# A Nanobody Against Translation Initiation Factor IF-3: A Worked Example

The target is translation initiation factor IF-3 from an uncultured *Oscillibacter* species, a protein that helps bacterial ribosomes begin translation correctly. The sequence used here may be only one domain of it.

Target sequence: MNYGKFRFEQSKREKEARKNQHVVEIKEIRMSPGIDIGDFNTKLKNAQKFIAEGNRVKVSVRFRGREMAHTDIGRTLLKRFAEQCAETAALDKDAKLEGRMMSIFLSPKTGK

The site combines a loop (Pro33, Gly34, Ile35, Asp36), the start of a helix (Ile37, Gly38, Asp39, Phe40), and a second patch formed by Glu67, His70, Ile73, Thr76, Leu77, Lys79 and Arg80. It therefore offers nonpolar surface flanked by acidic Asp36 on one side and basic Lys79 and Arg80 on the other.

The binder is a nanobody, a single antibody domain that grips its target mainly through three loops, CDR1 to CDR3. Its residues are numbered sequentially along the chain, not by an antibody scheme.

Starting binder sequence: QVQLQESGGGLVQAGGSLRLSCAASGRTSEIYITGWFRQAPGKEREFVAAIIRIGGSTKYVDSVKGRFTISRDNSKNTVYLEMNSLKPEDTAVYYCGASFTLSDRLRSEKAYFYWGQGTQVTVSS

The predicted pose of the binder on its target:
Amino acid sequence: MNYGKFRFEQSKREKEARKNQHVVEIKEIRMSPGIDIGDFNTKLKNAQKFIAEGNRVKVSVRFRGREMAHTDIGRTLLKRFAEQCAETAALDKDAKLEGRMMSIFLSPKTGK
Amino acid sequence: QVQLQESGGGLVQAGGSLRLSCAASGRTSEIYITGWFRQAPGKEREFVAAIIRIGGSTKYVDSVKGRFTISRDNSKNTVYLEMNSLKPEDTAVYYCGASFTLSDRLRSEKAYFYWGQGTQVTVSS
């Protein structure tokens, strides 16, 4: 038995299986801390569509200038966004401020 | 969730005064903007006044400037609308609205995510 050929064929099959896996993309949705309810609801529907398509969604609030004094509002925005998606998506991580951007990630729930 | 409850409406003669209250409960620390709107029979809801939590900035529709004053009692989670020199044209259902965003469009209903059920103000001639 040629063990080197066997391991090569096994590794090749594993690489091909990874290539055939469904590609999970990260869709981005950005909001300002001043977003109105109409725009909030539109972005929410878009996120729900991306999640239904199997995508992970990064939802962000970008702060500009004086808005940086009110980052708690961004946390509230993102919390409400995640709550509205909770039937179909899991919140991967609590909101985190990095520079002027506060972000969360929503992942599709498995259909088990 | 935020719940808003208006009170202080009633019947008053022209030239009289009323003070409306908008009491908030629930996630009240999230409220950034509180506004008053009014709707007369057969008309669209119109902006009256708004107050921003930080800095206390206020805005008014021109027709009420000098007669109405919006104010906030931080300790009571309550916003007031003091209405003086009332006129029959002020007759309407008054609604308070609240938002947790930094909206620059305080005069627009779309800035407000929560609404009370309204309180009737009737000004007789």

In the starting model, the binder's CDR3 did most of the work. Leu102 sat among the target's Pro33, Glu67, His70 and Ile73, Phe113 lay against Asp36, Ile37 and Phe40, and Phe100 covered Thr76, Leu77 and Arg80. CDR1 added Glu30 and Tyr32. All of these structures, and every binding outcome below, were computed; nothing was measured in a laboratory.

## 1. Tyr32→Lys, Tyr112→Leu, Tyr114→Asn

Predicted annotation for Tyr32→Lys, Tyr112→Leu and Tyr114→Asn together: affinity-reducing, by a plain margin. In the starting binder, Tyr32 (CDR1) rested on the target's Ile73, Tyr112 (CDR3) made slight contact with Ile37, and Tyr114 (CDR3) hydrogen-bonded to Arg80. The model could not place the variant reliably, so its new contacts are unknown. Lysine's charge probably suited nonpolar Ile73 poorly, but the three effects cannot be separated. The start remained the best design so far.

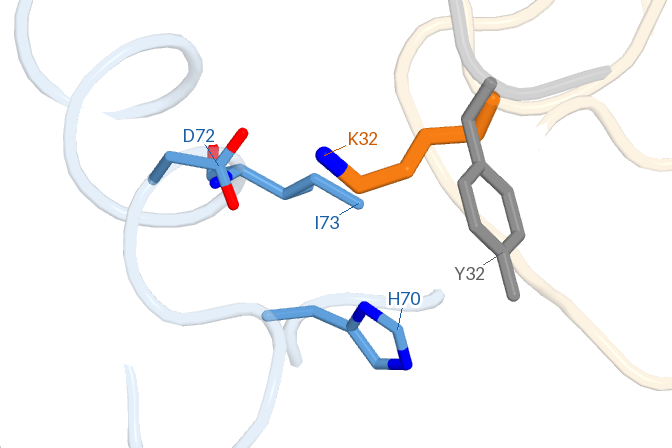
Close-up of Tyr32→Lys, laid onto the earlier design's pose, near target residues His70, Asp72 and Ile73 (old side chain gray, new one orange, target blue). In every panel, a dashed line is a polar contact in that particular model; the text follows the consensus of the predictions, so the two can differ.

## 2. Arg105→Lys

When Arg105→Lys was introduced into the best design so far, predicted binding to the target held steady. Arg105, in CDR3, had formed a salt bridge with the target's Asp36. Lys105 kept the positive charge but made no lasting contact, while the backbone of Leu102 gained a hydrogen bond with the backbone of Gly34. The old salt bridge probably contributed little overall. The substitution was not carried forward.

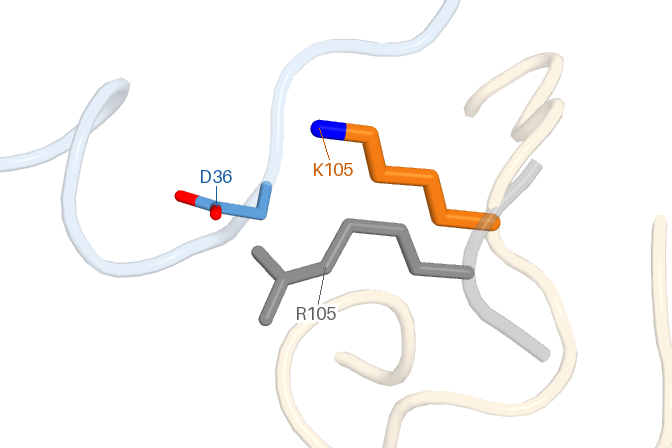
Close-up of Arg105→Lys near the target's Asp36.

## 3. Lys110→Arg, Tyr114→Asp

Per the model, Lys110→Arg and Tyr114→Asp together probably boosted affinity for the target, and by a large margin. Both sit in CDR3. Lys110 had lain against the target's Asp36 and paired backbone to backbone with Ile37; Arg110 kept both contacts and added a salt bridge to Asp36. At 114, tyrosine's hydrogen bond to Arg80 gave way to a salt bridge from aspartate. Elsewhere, Glu30 gained a salt bridge with Lys79, while Thr101 lost its hydrogen bond to the backbone of Ile35 and Arg105 lost its bridge to Asp36. The likely reason for the gain is that each new side chain met an opposite charge, though the pair was never split. Both substitutions were carried forward.

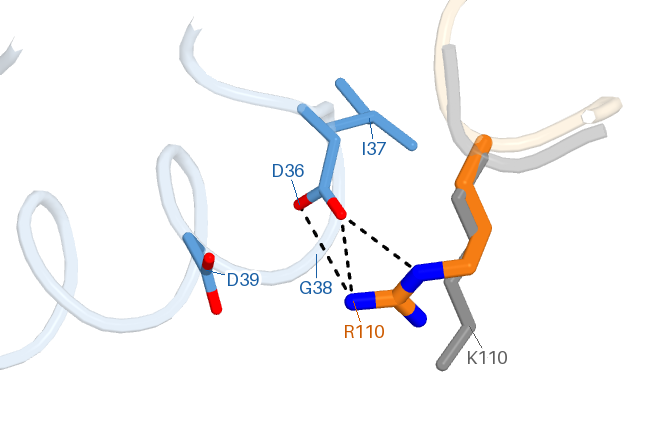
Close-up of Lys110→Arg near target residues Asp36, Ile37, Gly38 and Asp39.

## 4. Glu30→Ala, Leu102→Phe, Phe113→Met

With Glu30→Ala, Leu102→Phe and Phe113→Met all taken on, the binder's engagement with the target was predicted to be severely impaired. Glu30 had contacted Thr76 and bridged Lys79 and Arg80. Leu102 had filled the space around Pro33, Glu67, His70 and Ile73, and Phe113 had covered Asp36, Ile37 and Phe40. No dependable arrangement emerged for the replacements. Phenylalanine may be too bulky for the place leucine held, but with three changes at once the blame stays shared. The best design so far was unchanged.

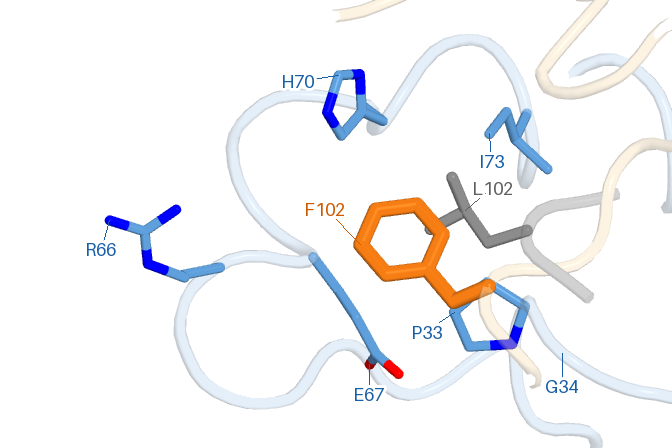
Close-up of Leu102→Phe near target residues Pro33, Gly34, Arg66, Glu67, His70 and Ile73.

## 5. Leu102→Pro, Phe113→Trp

Against the best design so far, the Leu102→Pro, Phe113→Trp variant lost heavily on predicted affinity. Besides its side-chain packing, Leu102 had paired backbone to backbone with the target's Pro33. Proline has no backbone N–H and is rigid, which may have disturbed this part of CDR3. Tryptophan at 113 stayed aromatic but was larger. The model's placement was again too uncertain to show which change mattered more, and neither was kept.

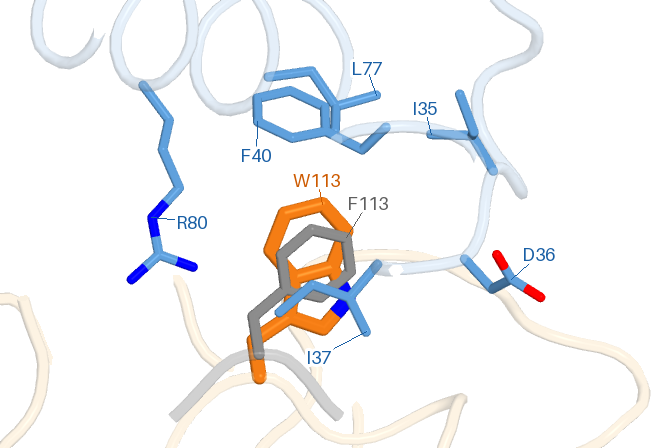
Close-up of Phe113→Trp near target residues Ile35, Asp36, Ile37, Phe40, Leu77 and Arg80.

## 6. Thr101→Phe, Phe113→Leu

Summary for Thr101→Phe with Phe113→Leu: a large setback, as predicted. Thr101, a small CDR3 residue, had nestled against the target's Gly34 and Leu77, while Phe113 held its place over Asp36, Ile37 and Phe40. The variant's pose could not be trusted. One possible reason is that bulk was added where the binder had been small and removed where it had been large. The best design so far stood.

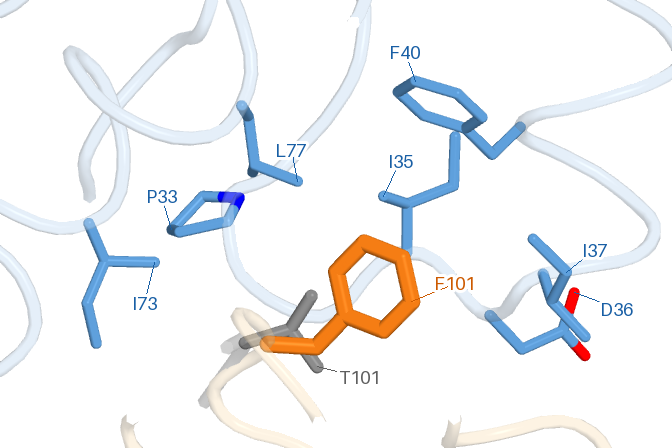
Close-up of Thr101→Phe near target residues Pro33, Ile35, Asp36, Ile37, Phe40, Ile73 and Leu77.

## 7. Phe113→Leu

Predicted annotation for Phe113→Leu: affinity-reducing, by a large margin. This single substitution isolated position 113. Leucine is also nonpolar, but it is smaller and lacks the aromatic ring that had lain over Asp36, Ile37 and Phe40, which probably explains the loss. The model offered no reliable replacement contacts. The result also means that round 6 could have failed without any harm from Thr101→Phe. Phe113 was retained.

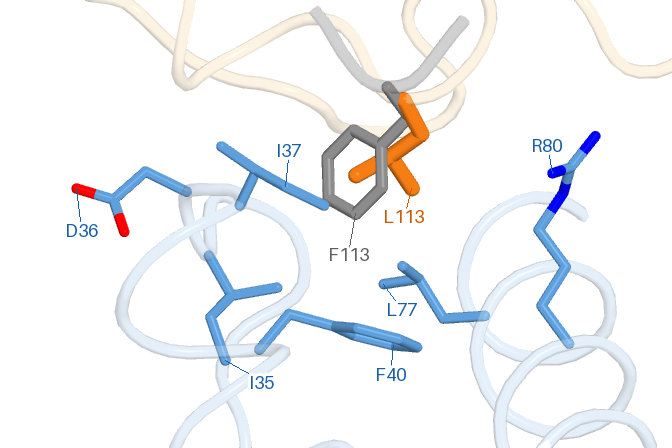
Close-up of Phe113→Leu near target residues Ile35, Asp36, Ile37, Phe40, Leu77 and Arg80.

## 8. Tyr32→Met, Thr101→Gln, Arg110→Ile

When Tyr32→Met, Thr101→Gln and Arg110→Ile were introduced into the best design so far, predicted binding to the target declined sharply. Tyr32 had touched Ile73, Thr101 had touched Gly34 and Leu77, and Arg110 had held Asp36 by a salt bridge. The new side chains could not be positioned with confidence. Isoleucine carries no charge to answer Asp36, a plausible contributor, although the other two changes may share the cost. None was adopted.

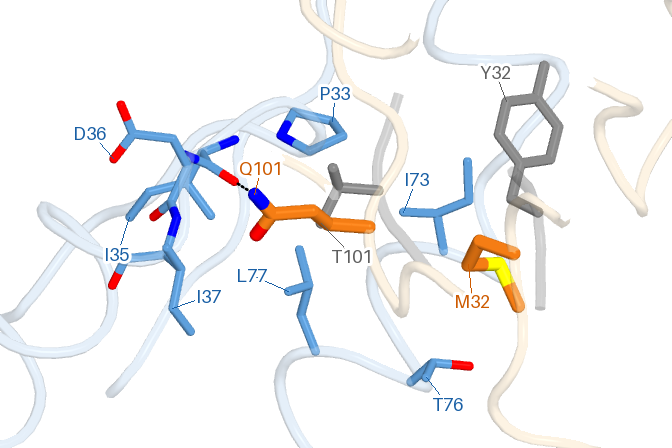
Close-up of Thr101→Gln and Tyr32→Met near target residues Pro33, Ile35, Asp36, Ile37, Ile73, Thr76 and Leu77.

## 9. Leu102→Ile, Tyr112→Asp

Per the model, Leu102→Ile and Tyr112→Asp together probably lowered affinity for the target by a large margin. Isoleucine matches leucine in size and polarity but branches differently, so it may have fitted poorly among Pro33, Glu67, His70 and Ile73. Tyr112 had made only light contact with Ile37, where aspartate would place a charge beside a nonpolar residue. The uncertain pose left the two effects entangled, and both residues reverted.

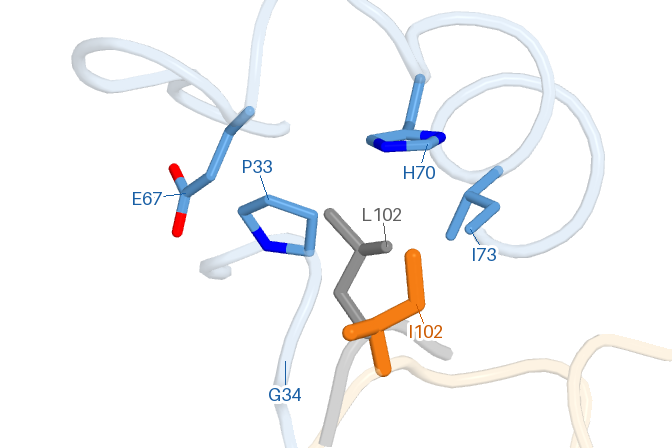
Close-up of Leu102→Ile, laid onto the earlier design's pose, near target residues Pro33, Gly34, Glu67, His70 and Ile73.

## 10. Tyr32→Thr, Thr101→Leu

With Tyr32→Thr and Thr101→Leu taken on, the binder's engagement with the target was predicted to be plainly impaired. Thr32 no longer reached Ile73 steadily. Leu101 swapped threonine's packing on Gly34 and Leu77 for light touches on Pro33, Gly34, Ile35 and Ile73. There were gains: Arg27 lay against Lys79, Arg105 bridged Asp36, and Phe113 reached Leu77. But Glu30 lost its bridge to Lys79, and Leu102 lost both its backbone pairing with Pro33 and its packing there. Losing Leu102's hold on Pro33 probably outweighed the gains. The best design so far did not change.

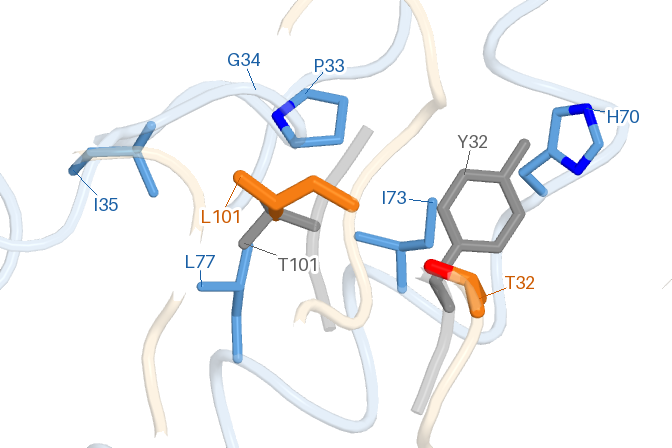
Close-up of Thr101→Leu and Tyr32→Thr near target residues Pro33, Gly34, Ile35, His70, Ile73 and Leu77.

## 11. Ser103→Glu, Arg110→Leu, Phe113→Gly

Against the best design so far, the Ser103→Glu, Arg110→Leu, Phe113→Gly variant lost badly on predicted affinity. Ser103 had only grazed Gly34. Arg110's salt bridge to Asp36 and Phe113's broad contact were the larger stakes, and leucine has no charge while glycine has no side chain. Those two losses probably dominated, though no trustworthy pose confirmed it. All three substitutions were dropped.

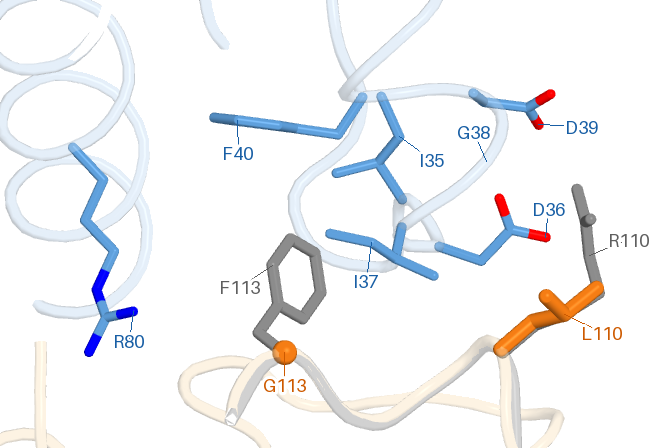
Close-up of Phe113→Gly and Arg110→Leu, laid onto the earlier design's pose, near target residues Ile35, Asp36, Ile37, Gly38, Asp39, Phe40 and Arg80.

## 12. Phe100→His, Leu102→Met, Arg110→His

Summary for Phe100→His, Leu102→Met and Arg110→His: a large predicted setback. Phe100 had covered Thr76, Leu77 and Arg80; Leu102 and Arg110 had served as before. Histidine is more polar than phenylalanine and less reliably charged than arginine, so it may have weakened both ends of the site. The model could not settle the new contacts, and the three effects remain inseparable. The earlier residues stayed.

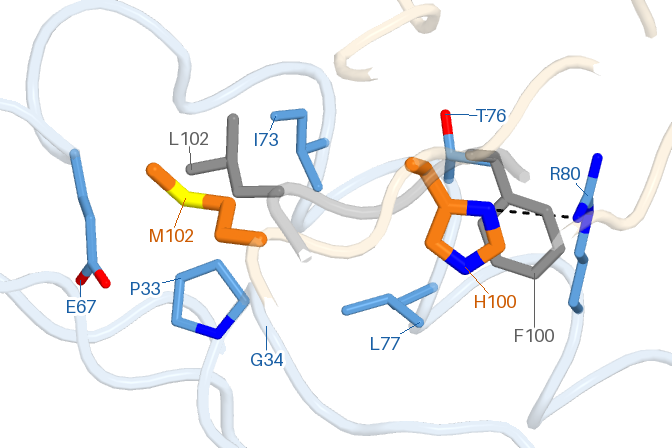
Close-up of Leu102→Met and Phe100→His near target residues Pro33, Gly34, Glu67, Ile73, Thr76, Leu77 and Arg80.

## 13. Leu106→Val

Predicted annotation for Leu106→Val: affinity-enhancing, by a plain margin. Residue 106 lies in CDR3 but had no steady contact with the target, before or after. Valine is slightly smaller and equally nonpolar, yet the contacts do not explain the gain. Because the substitution was made alone, the predicted benefit belongs to it. Val106 was carried forward.

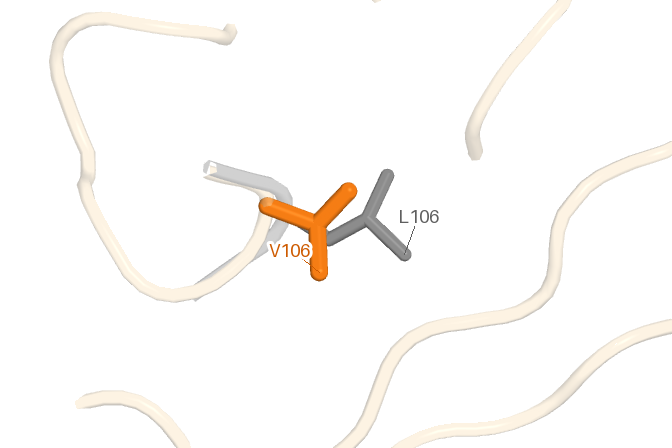
Close-up of Leu106→Val, with no target residue close enough to be drawn.

## 14. Thr34→Met, Gly55→Asp, Tyr112→Met

When Thr34→Met, Gly55→Asp and Tyr112→Met were introduced into the best design so far, predicted binding to the target declined plainly. Positions 34 (CDR1) and 55 (CDR2) made no steady contact in either version, and Met112 touched Ile37 as lightly as tyrosine had. Thr101 even gained a hydrogen bond to the backbone of Ile35. The interface thus gives no reason for the loss. None of the three was kept.

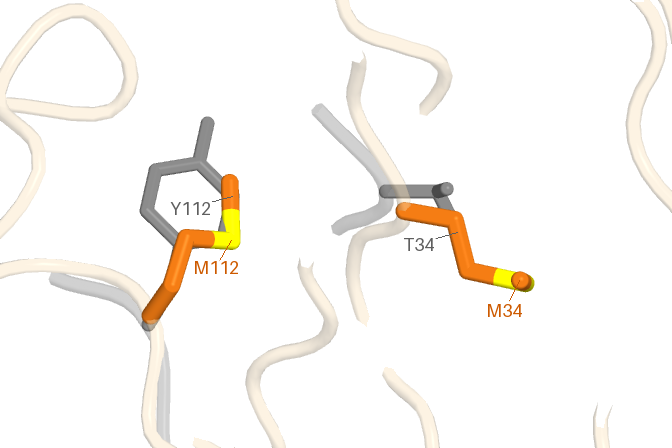
Close-up of Tyr112→Met and Thr34→Met, with no target residue close enough to be drawn.

## 15. Glu30→Ala, Tyr32→Asn, Asp104→Ser

Per the model, Glu30→Ala, Tyr32→Asn and Asp104→Ser together probably boosted affinity for the target, by a plain margin. Glu30 had contacted Thr76 and bridged Arg80; Ala30 only brushed Thr76. Asn32 gave up Tyr32's contact with Ile73, and residue 104 touched nothing steadily in either form. Meanwhile Phe113 packed on Arg80 and hydrogen-bonded to it through its backbone, and Arg27 no longer crowded Arg80 with like charge. These changes around Arg80 may have repaid the lost CDR1 contacts, but no single substitution can be credited. All three were carried forward.

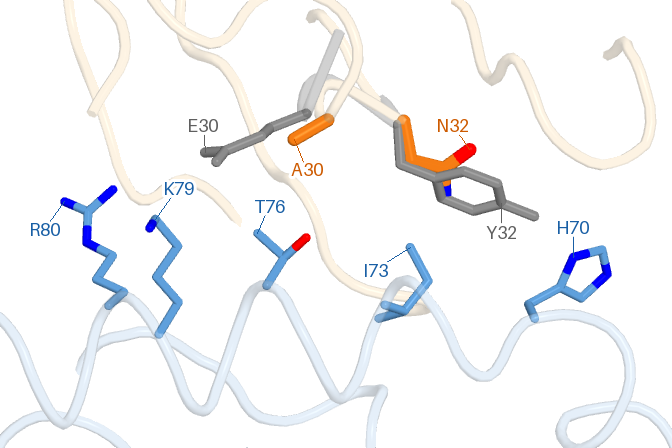
Close-up of Glu30→Ala and Tyr32→Asn near target residues His70, Ile73, Thr76, Lys79 and Arg80.

## 16. Ile33→Arg, Thr34→Met, Gly55→Asp

With Ile33→Arg, Thr34→Met and Gly55→Asp taken on, the binder's engagement with the target was predicted to be severely impaired. None of these positions had steady target contact before or after. Thr101 gained a hydrogen bond to the backbone of Ile35, but Ile54 in CDR2 lost its packing on His70. That lost nonpolar contact may be part of the cost, though it hardly seems enough to explain so large a drop. The best design so far was left as it was.

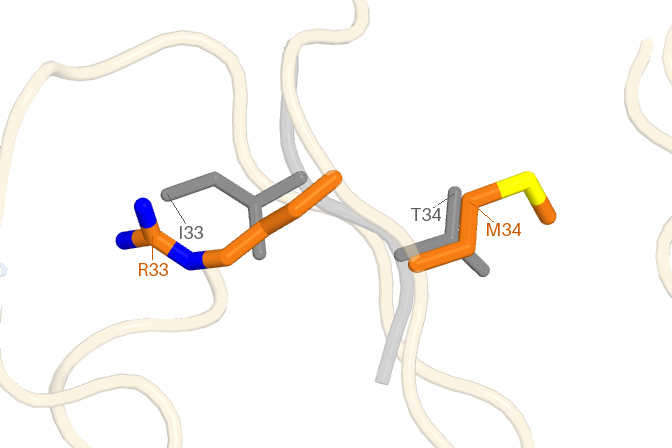
Close-up of Ile33→Arg and Thr34→Met, with no target residue close enough to be drawn.

## 17. Arg27→Tyr, Ala30→Val, Phe100→Leu

Against the best design so far, the Arg27→Tyr, Ala30→Val, Phe100→Leu variant tied on predicted affinity. Tyr27 still packed on Lys79 and replaced a like-charge approach with a hydrogen bond. Val30 packed on Thr76 more firmly than alanine had. Leu100, however, kept only Thr76 and let go of Leu77 and Arg80, while Phe113 picked up Leu77. Gains and losses probably cancelled out. The variant was not carried forward.

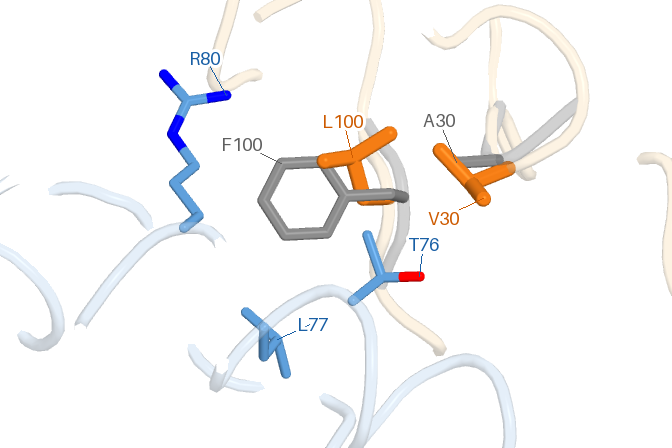
Close-up of Phe100→Leu and Ala30→Val near target residues Thr76, Leu77 and Arg80.

## The final design

The overall best was the design from round 15, predicted to bind far better than the start. It carries Glu30→Ala, Tyr32→Asn, Asp104→Ser, Leu106→Val, Lys110→Arg and Tyr114→Asp.

Final binder sequence: QVQLQESGGGLVQAGGSLRLSCAASGRTSAINITGWFRQAPGKEREFVAAIIRIGGSTKYVDSVKGRFTISRDNSKNTVYLEMNSLKPEDTAVYYCGASFTLSSRVRSERAYFDWGQGTQVTVSS

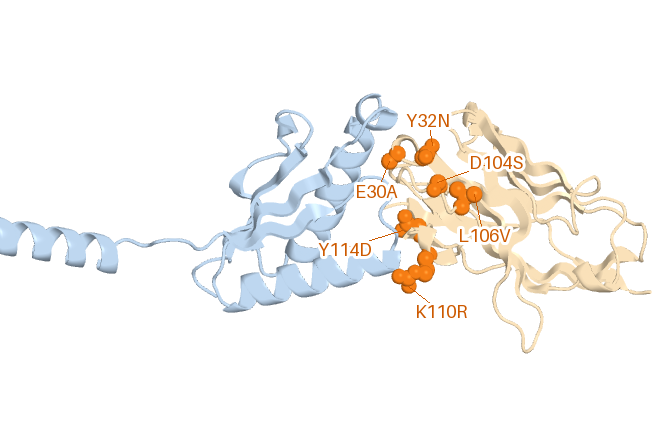
The whole final complex, target pale blue and binder pale orange, with side chains that differ from the start shown as orange spheres.

## What this target wants from a binder

The predictions favor a binder led by CDR3. The clearest requirement is phenylalanine at 113, over the target's Asp36, Ile37 and Phe40: leucine alone was costly, and methionine, tryptophan and glycine all appeared in variants that failed badly. Leucine at 102, set among Pro33, Glu67, His70 and Ile73, looks nearly as important. Phenylalanine, proline, isoleucine and methionine there all accompanied large losses, but always with other substitutions.

Charge should complement the target. The predictions favor arginine at 110 facing Asp36 and aspartate at 114 facing Arg80, although those two arrived together. Uncharged isoleucine or leucine at 110, and histidine, appeared only in losing combinations. A salt bridge is not valuable automatically, however: those made by Arg105 and Glu30 could be lost without a predicted penalty, the latter alongside other changes.

A small threonine at 101 is the safer choice, since phenylalanine, glutamine and leucine all came with losses, none of them isolated. Position 100 favors a nonpolar side chain; phenylalanine reaches further, but leucine was tolerated in a tied combination. CDR1 is more forgiving at 27, 30 and 32, where the contacts could change or shrink without a predicted loss in some combinations.

Finally, residues away from the interface deserve care. Leu106→Val helped without touching the target, while variants changing 34 and 55 lost for reasons the contacts do not reveal. The predictions favor protecting the Phe113 and Leu102 contacts first, matching charges at Asp36 and Arg80 next, and testing changes singly wherever the cause is unclear.